# A nanobody at the surface of arsenate reductase

Let us begin with an asparagine, the very last residue of our target sequence. In the starting model, all three binding loops of a nanobody met there, next to a helix and a stretch of loops rich in arginine and lysine. The target was arsenate reductase from Psittacicella, possibly just one domain of it.

Target sequence: MTESITVYGIKTCTTVRLHIKVLKEQGFNVDFHDYLSQGVDKDKFTQALQDLGWDQVINLRARNFATLGAEAKEYFKQLAQTKNHEFDEKGFALVQEQPRIIKRPLVERNGHFQLN

Starting nanobody: QVKLEESGGGLVQAGGSLRLSCAASGRTSSIYFMGWFRQTPGKERELVAAILIGLGATHYADSVKGRFTISRDNAKSTVYLQMNSLKPEDTAVYYCAAADYYSYKYYWGPGTQVTVSS

The two are predicted to dock like this:
């Protein structure tokens, strides 16, 4: 009967932890997916892209994005600029190497992703 | 960047009410959390109330449940804290806080003093 929500992010991020606390207090059954310890799941990431697109899923303004090499930064900017919603092998491989560039929190509710 | 500005603080007698406002400006479209913290001298800031921008879920510290209500005005990027049945123990500097997708750190307002006299 309790509605289930999955929150995706980084376990040590204080704002993500607060987000989870608030959802639990509101009565949601909250599951947490920590990208650093559990990795980035291809099927779930593909669904997030379908729902939101590369431009919404990747945090192009984050410090960890700024530290990427120029080629990788340009590749993500192209994916975002075209508002691409399709899975991309090269983009996903880069995300797996630096999952901190994924916006957090991402919220999965009823099989679909939203930013919060 | 996000800037936060609190208003509505002041002196009030025990049992009275105040309404705090926090206006957000700048890159407000990426904010996913807003809330209120308070701090008394010599203590760490404590969370008082929070609201999630997407789902609208709210949280209150046990010490204020039933007395304080957080709400927001979606059109103005503003949150409010209605504080009823105030007690001297509620005396503190109240800070508005927000988090966004770009920094993942709290943005803070300068704070507003609330003083509850017995």
């Amino acid at each position: 009967m309790t509605e289930s929500i999955t929150v995706y992010g980084i376990k040590t991020c204080t704002t993500v932890r607060l987000h989870i606390k608030v959802l639990k207090e509101q009565g949601f059954n909250v599951d947490f997916h920590d990208y650093l310890s559990q990795g980035v799941d291809k099927d779930k990431f593909t669904q997030a892209l379908q729902d939101l697109g590369w431009d919404q899923v990747i945090n192009l303004r984050a410090r960890n994005f700024a530290t990427l090499g120029a080629e990788a930064k340009e590749y993500f900017k192209q994916l975002a600029q075209t508002k691409n919603h399709e899975f991309d092998e090269k983009g996903f491989a880069l995300v797996q190497e630096q999952p901190r560039i994924i916006k957090r929190p991402l919220v999965e509710r009823n099989g679909h992703f939203q930013l919060n | 960047q996000v800037k936060l500005e609190e208003s509505g603080g002041g002196l009030v007698q025990a049992g009275g009410s105040l309404r705090l406002s926090c206006a957000a400006s700048g890159r407000t479209s990426s904010i996913y959390f807003m809330g209120w913290f308070r701090q008394t001298p010599g203590k760490e800031r404590e969370l008082v109330a929070a609201i999630l921008i997407g789902l609208g879920a709210t949280h209150y510290a046990d010490s204020v449940k039933g007395r304080f209500t957080i709400s927001r005005d979606n059109a103005k990027s503003t949150v409010y804290l209605q504080m009823n049945s105030l007690k001297p123990e509620d005396t503190a500097v109240y800070y508005c806080a927000a988090a966004d997708y770009y920094s993942y750190k709290y943005y803070w307002g300068p704070g507003t003093q609330v003083t509850v006299s017995s």

Every structure and outcome here came from computation, and none was measured in an experiment. Residues are numbered sequentially along each chain, without an antibody scheme. Each variant was built on the current lead, the best design up to that point.

## CDR1 and CDR2, between the helix and the chain end

We start in CDR2 with G54K, where the glycine's backbone had hydrogen-bonded to target Asn116. The computed result was weaker binding. No reliable pose emerged, so we can only suppose that this spot needed glycine's small size or flexibility.

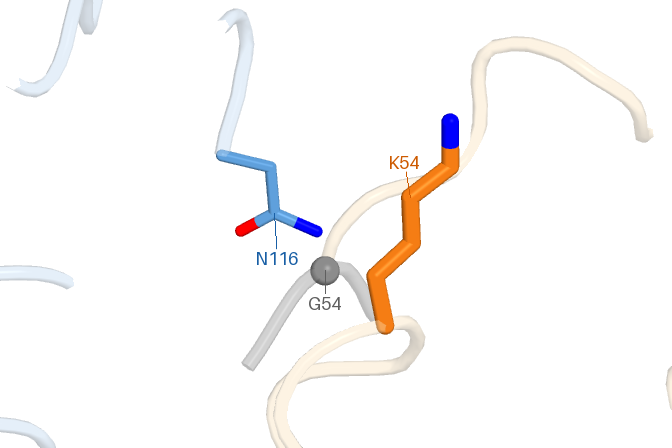
G54K beside target Asn116, with the old residue in gray, the new side chain in orange and the target in blue. Here and below, any dashes link polar atoms that lie close in one sampled model; the description keeps to bonds found in a majority of the models.

Nearby, A57N replaced an alanine that rested against target Gln26. With this substitution, what we saw was looser predicted binding. The complex could not be placed with confidence, perhaps because a larger, polar side chain fitted poorly beside the helix.

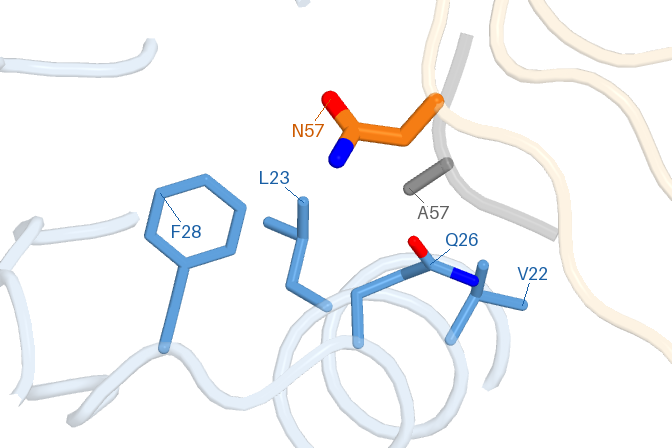
A57N with target Val22, Leu23, Gln26 and Phe28.

In CDR1, F33A removed a ring that lay against target Leu18. The modelled interaction kept about the same strength, and the starting design remained the current lead. Alanine made no lasting contact, while binder Thr58 gained a hydrogen bond to target Gln26. The ring was apparently dispensable.

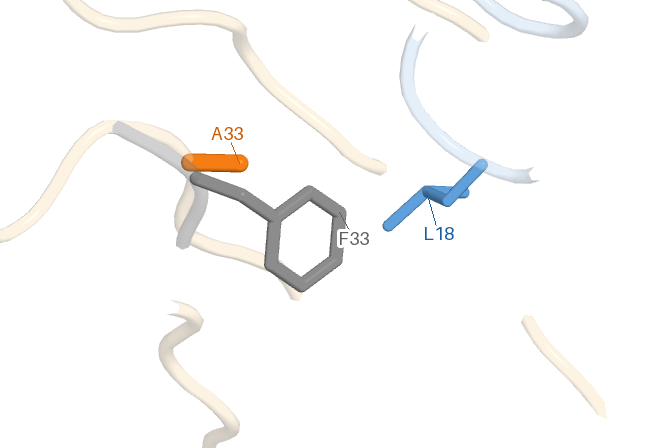
F33A beside target Leu18.

Next door, Y32F took the hydroxyl off a tyrosine that hydrogen-bonded to target Thr15 and touched Thr15, Pro105 and Asn116. Predicted affinity rose, and this variant became the current lead. Phenylalanine kept the packing without the hydrogen bond. A hydroxyl must shed water to enter an interface, and this one may not have repaid that cost.

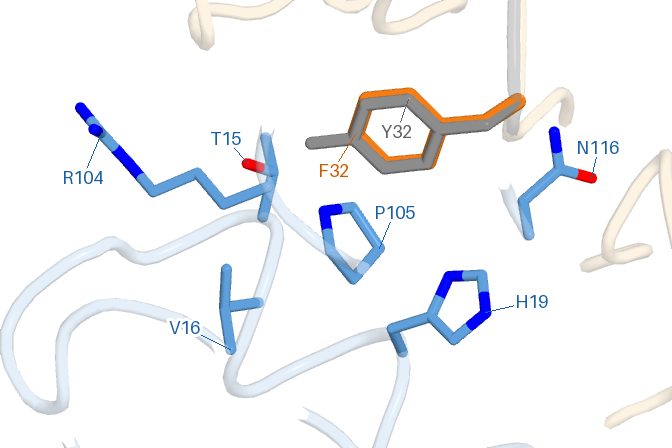
Y32F among target Thr15, His19, Pro105 and Asn116.

Back in CDR2, L55G removed a side chain that leaned on target Arg109. The calculation gave weaker binding. Glycine only grazed target Asn116, and hydrogen bonds were lost from binder Gly54 to that residue and from binder Tyr101 to the target backbone. The leucine probably helped seat the loop.

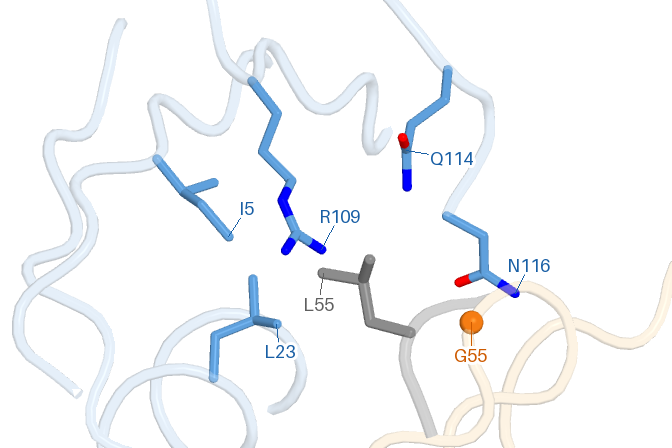
L55G with target Leu23, Arg109 and Asn116.

G54D and G56N came together, replacing the glycine bonded to target Asn116 and another that brushed target Gln26. Introducing them loosened predicted binding. No dependable pose was found and neither substitution can be singled out, though the result fitted a preference for glycine at binder position 54.

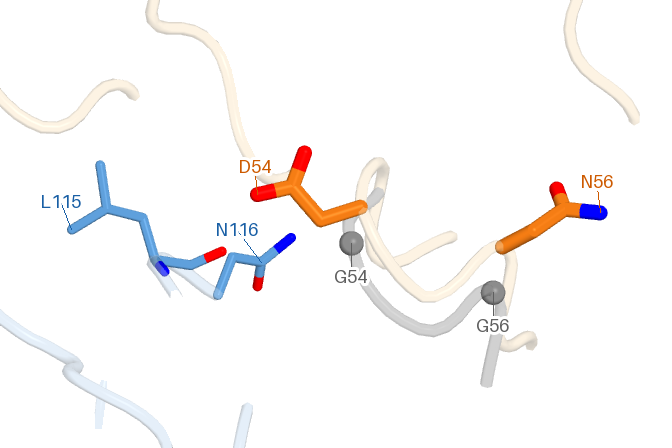
G54D and G56N near target Leu115 and Asn116.

## The CDR3 tyrosines and the neighbouring loops

Now to CDR3, where Y106F altered a tyrosine lying on target Leu18. The modelled interaction held roughly level, and the substitution was not kept. Phenylalanine reached target Thr14 and Thr15 as well as Leu18, but binder Tyr101 lost hydrogen bonds to the target backbone, so gains and losses may have cancelled.

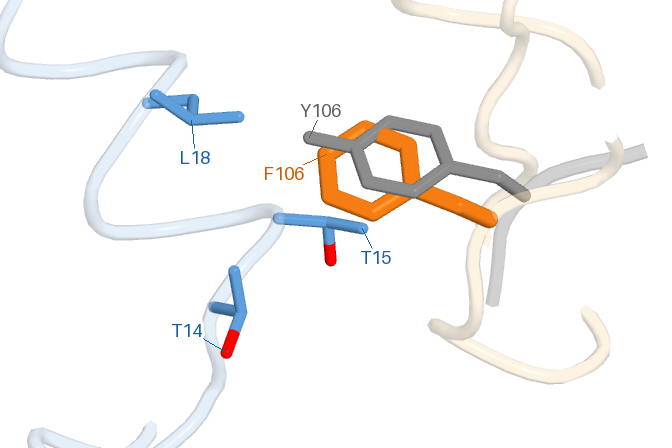
Y106F with target Thr14, Thr15 and Leu18.

Y101R replaced a tyrosine nestled among target Lys103, Arg104, Pro105 and Leu115. Its hydroxyl hydrogen-bonded to target Asn116 and the nearby backbone, and its own backbone to target Asn59. Predicted affinity fell steeply, and no credible pose remained. Arginine probably failed to fill the ring's place while bringing positive charge into an already basic pocket.

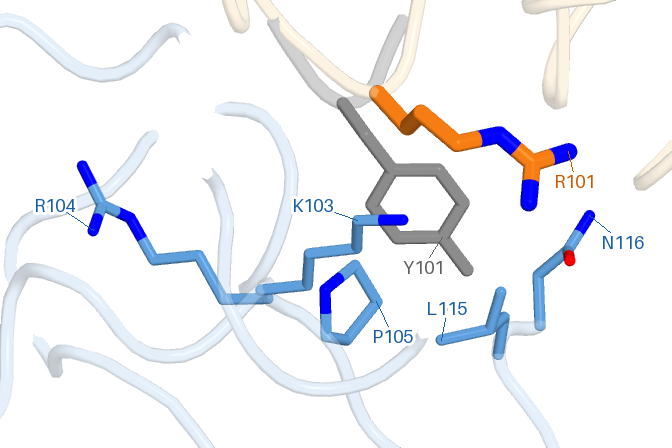
Y101R among target Lys103, Arg104, Pro105, Leu115 and Asn116.

In CDR2, L55I exchanged the leucine on target Arg109 for its isomer. Here the computed binding was tighter, and the variant became the current lead. Isoleucine touched target Leu23, Phe28, Val107, Arg109 and Asn116, and formed a backbone-to-backbone hydrogen bond with Asn116. Branching closer to the backbone seemed to suit this largely hydrophobic patch.

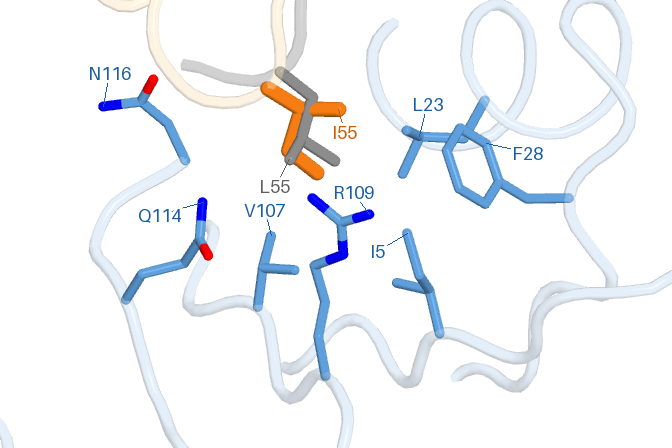
L55I among target Leu23, Phe28, Val107, Arg109 and Asn116.

F33K revisited the CDR1 ring on target Leu18. With lysine there, we saw far looser predicted binding and no trustworthy pose. Since alanine had been tolerated, the likely trouble was a long, charged side chain beside the helix's hydrophobic face.

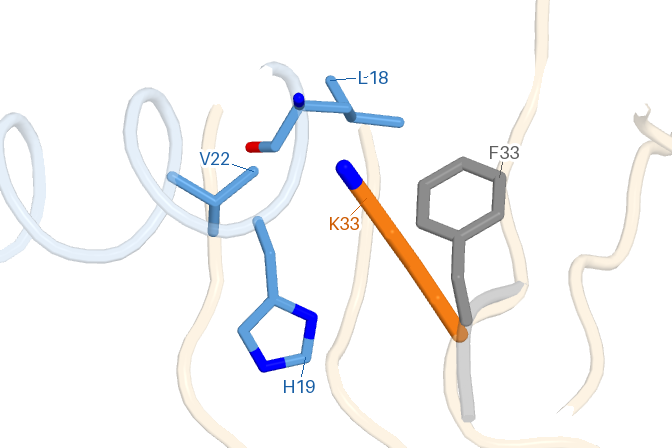
F33K laid onto the earlier design's pose, with target Leu18, His19 and Val22.

A57G was paired with Y104D. The alanine had touched target Gln26, while the tyrosine lay against target Cys13 and Arg104 and hydrogen-bonded to Asn59 and the Arg104 backbone. The modelled interaction lost strength. Aspartate formed a salt bridge with target Arg104, and glycine merely skimmed target Val22 and Gln26. The new charge pair apparently could not replace the lost contacts, though either substitution might have been responsible.

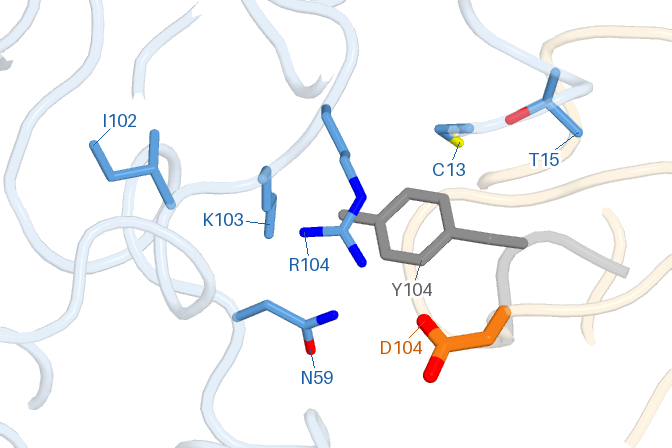
Y104D with target Cys13, Asn59 and Arg104.

## CDR3 and the target's basic loops

Y102F and Y106L changed two tyrosines, the first against target Arg61 and the second against target Thr15 and Leu18. Predicted affinity rose, and both substitutions entered the current lead. Phenylalanine stayed on Arg61 and added a backbone hydrogen bond to target Asn59, while leucine sat on Leu18. Binder Phe32 also reached target His19, and binder Leu47 and His59 reached target Lys21. This suggested a closer fit along the helix, without yet telling us which substitution mattered.

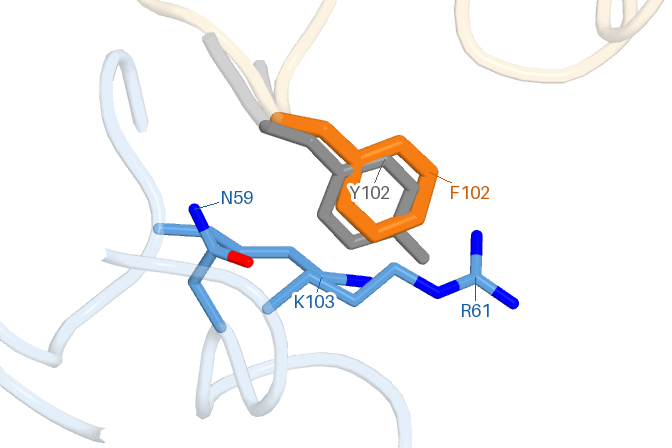
Y102F with target Asn59, Arg61 and Lys103.

Y101M took us back to the tyrosine held between target Lys103 to Pro105 and the chain end. The calculation returned weaker binding. Methionine kept the backbone hydrogen bond to target Asn59 but lay against only Leu115. A flexible hydrophobic chain seemed a poor stand-in for a ring tipped with a hydroxyl.

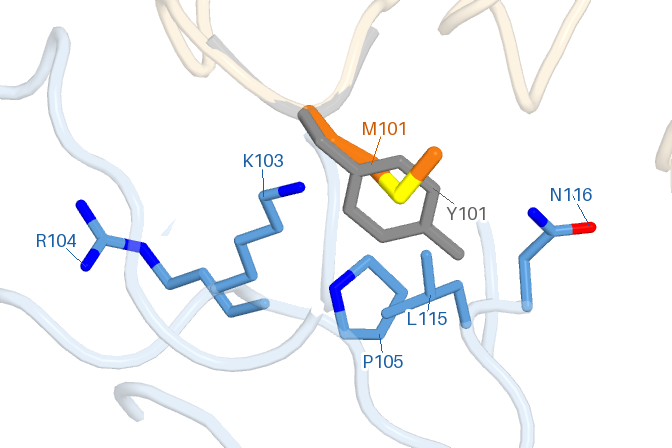
Y101M among target Lys103, Arg104, Pro105, Leu115 and Asn116.

F102Y restored the hydroxyl to the ring on target Arg61. What we saw was essentially steady predicted binding, so phenylalanine stayed. Tyrosine added a hydrogen bond to target Lys103, while binder Tyr101 lost some contacts. With either ring acceptable here, Y106L was the likelier source of the earlier gain.

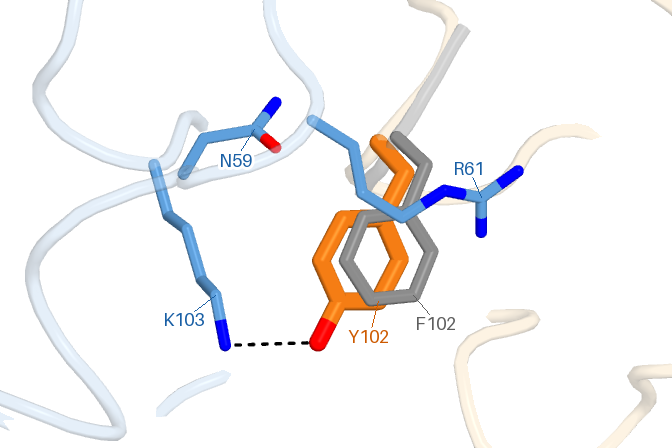
F102Y with target Asn59, Arg61 and Lys103.

F102Y then appeared with F32Y, which altered the ring touching target Thr15, His19, Pro105 and Asn116. The modelled interaction lost strength against the current lead. The tyrosines hydrogen-bonded to target Lys103 and Thr15 respectively, but binder residue 32 no longer packed against Thr15, and binder Ile55 left target Leu23. Because F102Y alone had been neutral, this pointed again to a cost for the hydroxyl at position 32.

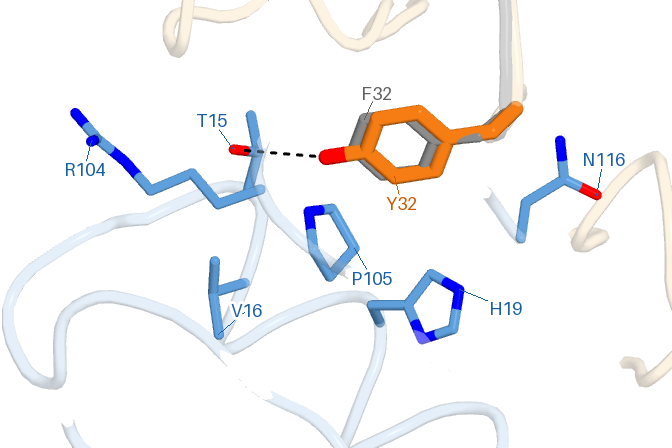
F32Y among target Thr15, His19, Pro105 and Asn116.

R27K and Y101Q changed a CDR1 arginine touching the like-charged target Arg61, and the tyrosine in the pocket by target Pro105. Predicted affinity fell. Lysine left the like charges close, and glutamine touched only target Leu115. Losing the tyrosine was a plausible cause, given its other replacements, but R27K was never tested alone.

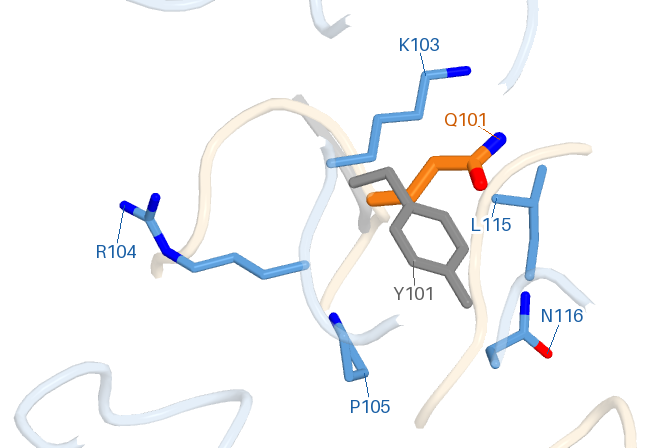
Y101Q among target Lys103, Arg104, Pro105, Leu115 and Asn116.

K105E reversed the charge of a CDR3 residue that only brushed target Thr15. Computed binding was tighter, and the variant became the current lead. Glutamate scarcely touched the target either, so its own contacts did not explain the gain. Hydrogen bonds shifted elsewhere, with new ones from binder Ile55 and Tyr101 to target Asn116 and from binder Tyr104 to target Thr15, while others disappeared. A less positive CDR3 may have suited the basic surface opposite.

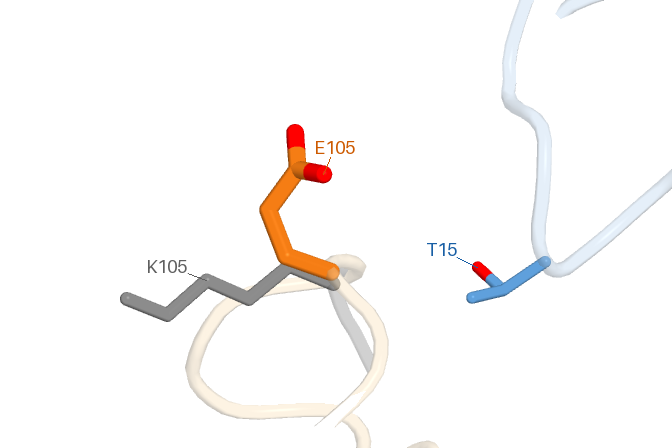
K105E beside target Thr15.

## CDR2 at the end of the helix

A57R replaced the alanine against target Gln26. Introducing it gave much looser predicted binding. Arginine reached target Phe28 but came close to target Arg109, and binder Leu52 and Ile55 both lost touch with target Leu23. Charge repulsion and crowding probably acted together.

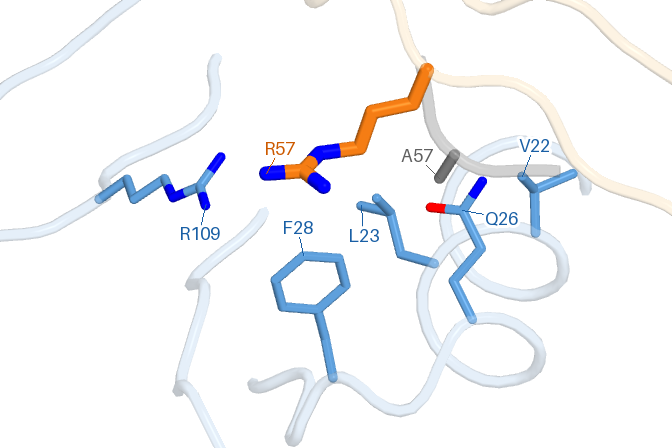
A57R with target Leu23, Gln26, Phe28 and Arg109.

L52F and I55V changed a leucine on target His19, Val22 and Leu23, and an isoleucine on target Leu23, Phe28 and Asn116. The modelled interaction weakened, and the pose shifted. Phenylalanine touched target His19, Val22 and Asn116, while valine only grazed target Leu115. Neither reached Leu23, which may explain the loss, although their separate effects were unresolved.

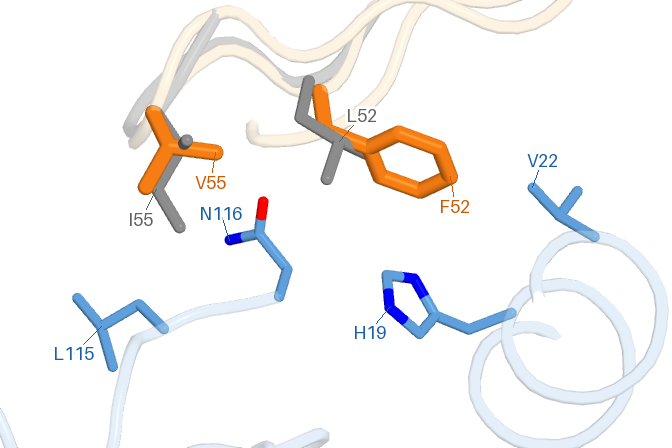
L52F and I55V, with the old binder laid onto the new pose, near target His19, Val22, Leu115 and Asn116.

## The interface as a whole

The best design overall carried Y32F, L55I, Y102F, K105E and Y106L. It had a confidently modelled interface and was predicted to bind far better than the start.

Final nanobody: QVKLEESGGGLVQAGGSLRLSCAASGRTSSIFFMGWFRQTPGKERELVAAILIGIGATHYADSVKGRFTISRDNAKSTVYLQMNSLKPEDTAVYYCAAADYFSYELYWGPGTQVTVSS

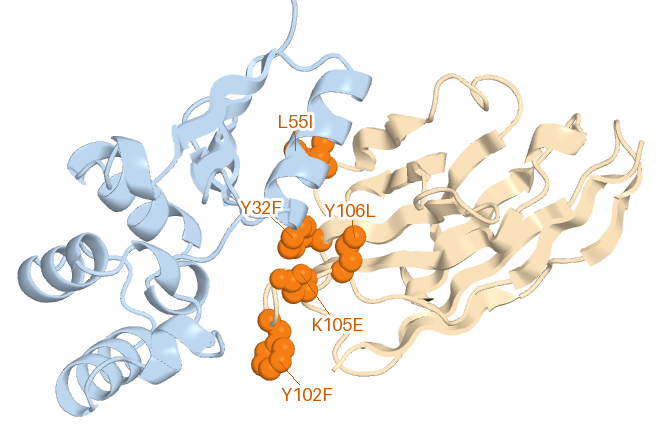
The final complex, with the target in pale blue, the binder in pale orange and side chains that differ from the start as orange spheres.

So what did this target want from a binder? The predictions favored tyrosine at position 101, supplying both a ring and hydrogen bonds between target Pro105 and the chain end, with binder Tyr104 alongside on target Arg104. They also favored well-fitted hydrophobic side chains on the binder: phenylalanine at 32, isoleucine at 55 with Leu52 beside it, and probably leucine at 106. Glycine at 54 and alanine at 57 fared best, glutamate was preferred to lysine at 105, and position 102 accepted either phenylalanine or tyrosine.

The predictions argued against new positive charge at binder positions 33, 54, 57 and 101, and against giving up the packing around target Leu23. An added hydrogen bond or salt bridge was no guarantee of better predicted binding when close packing was lost along the way.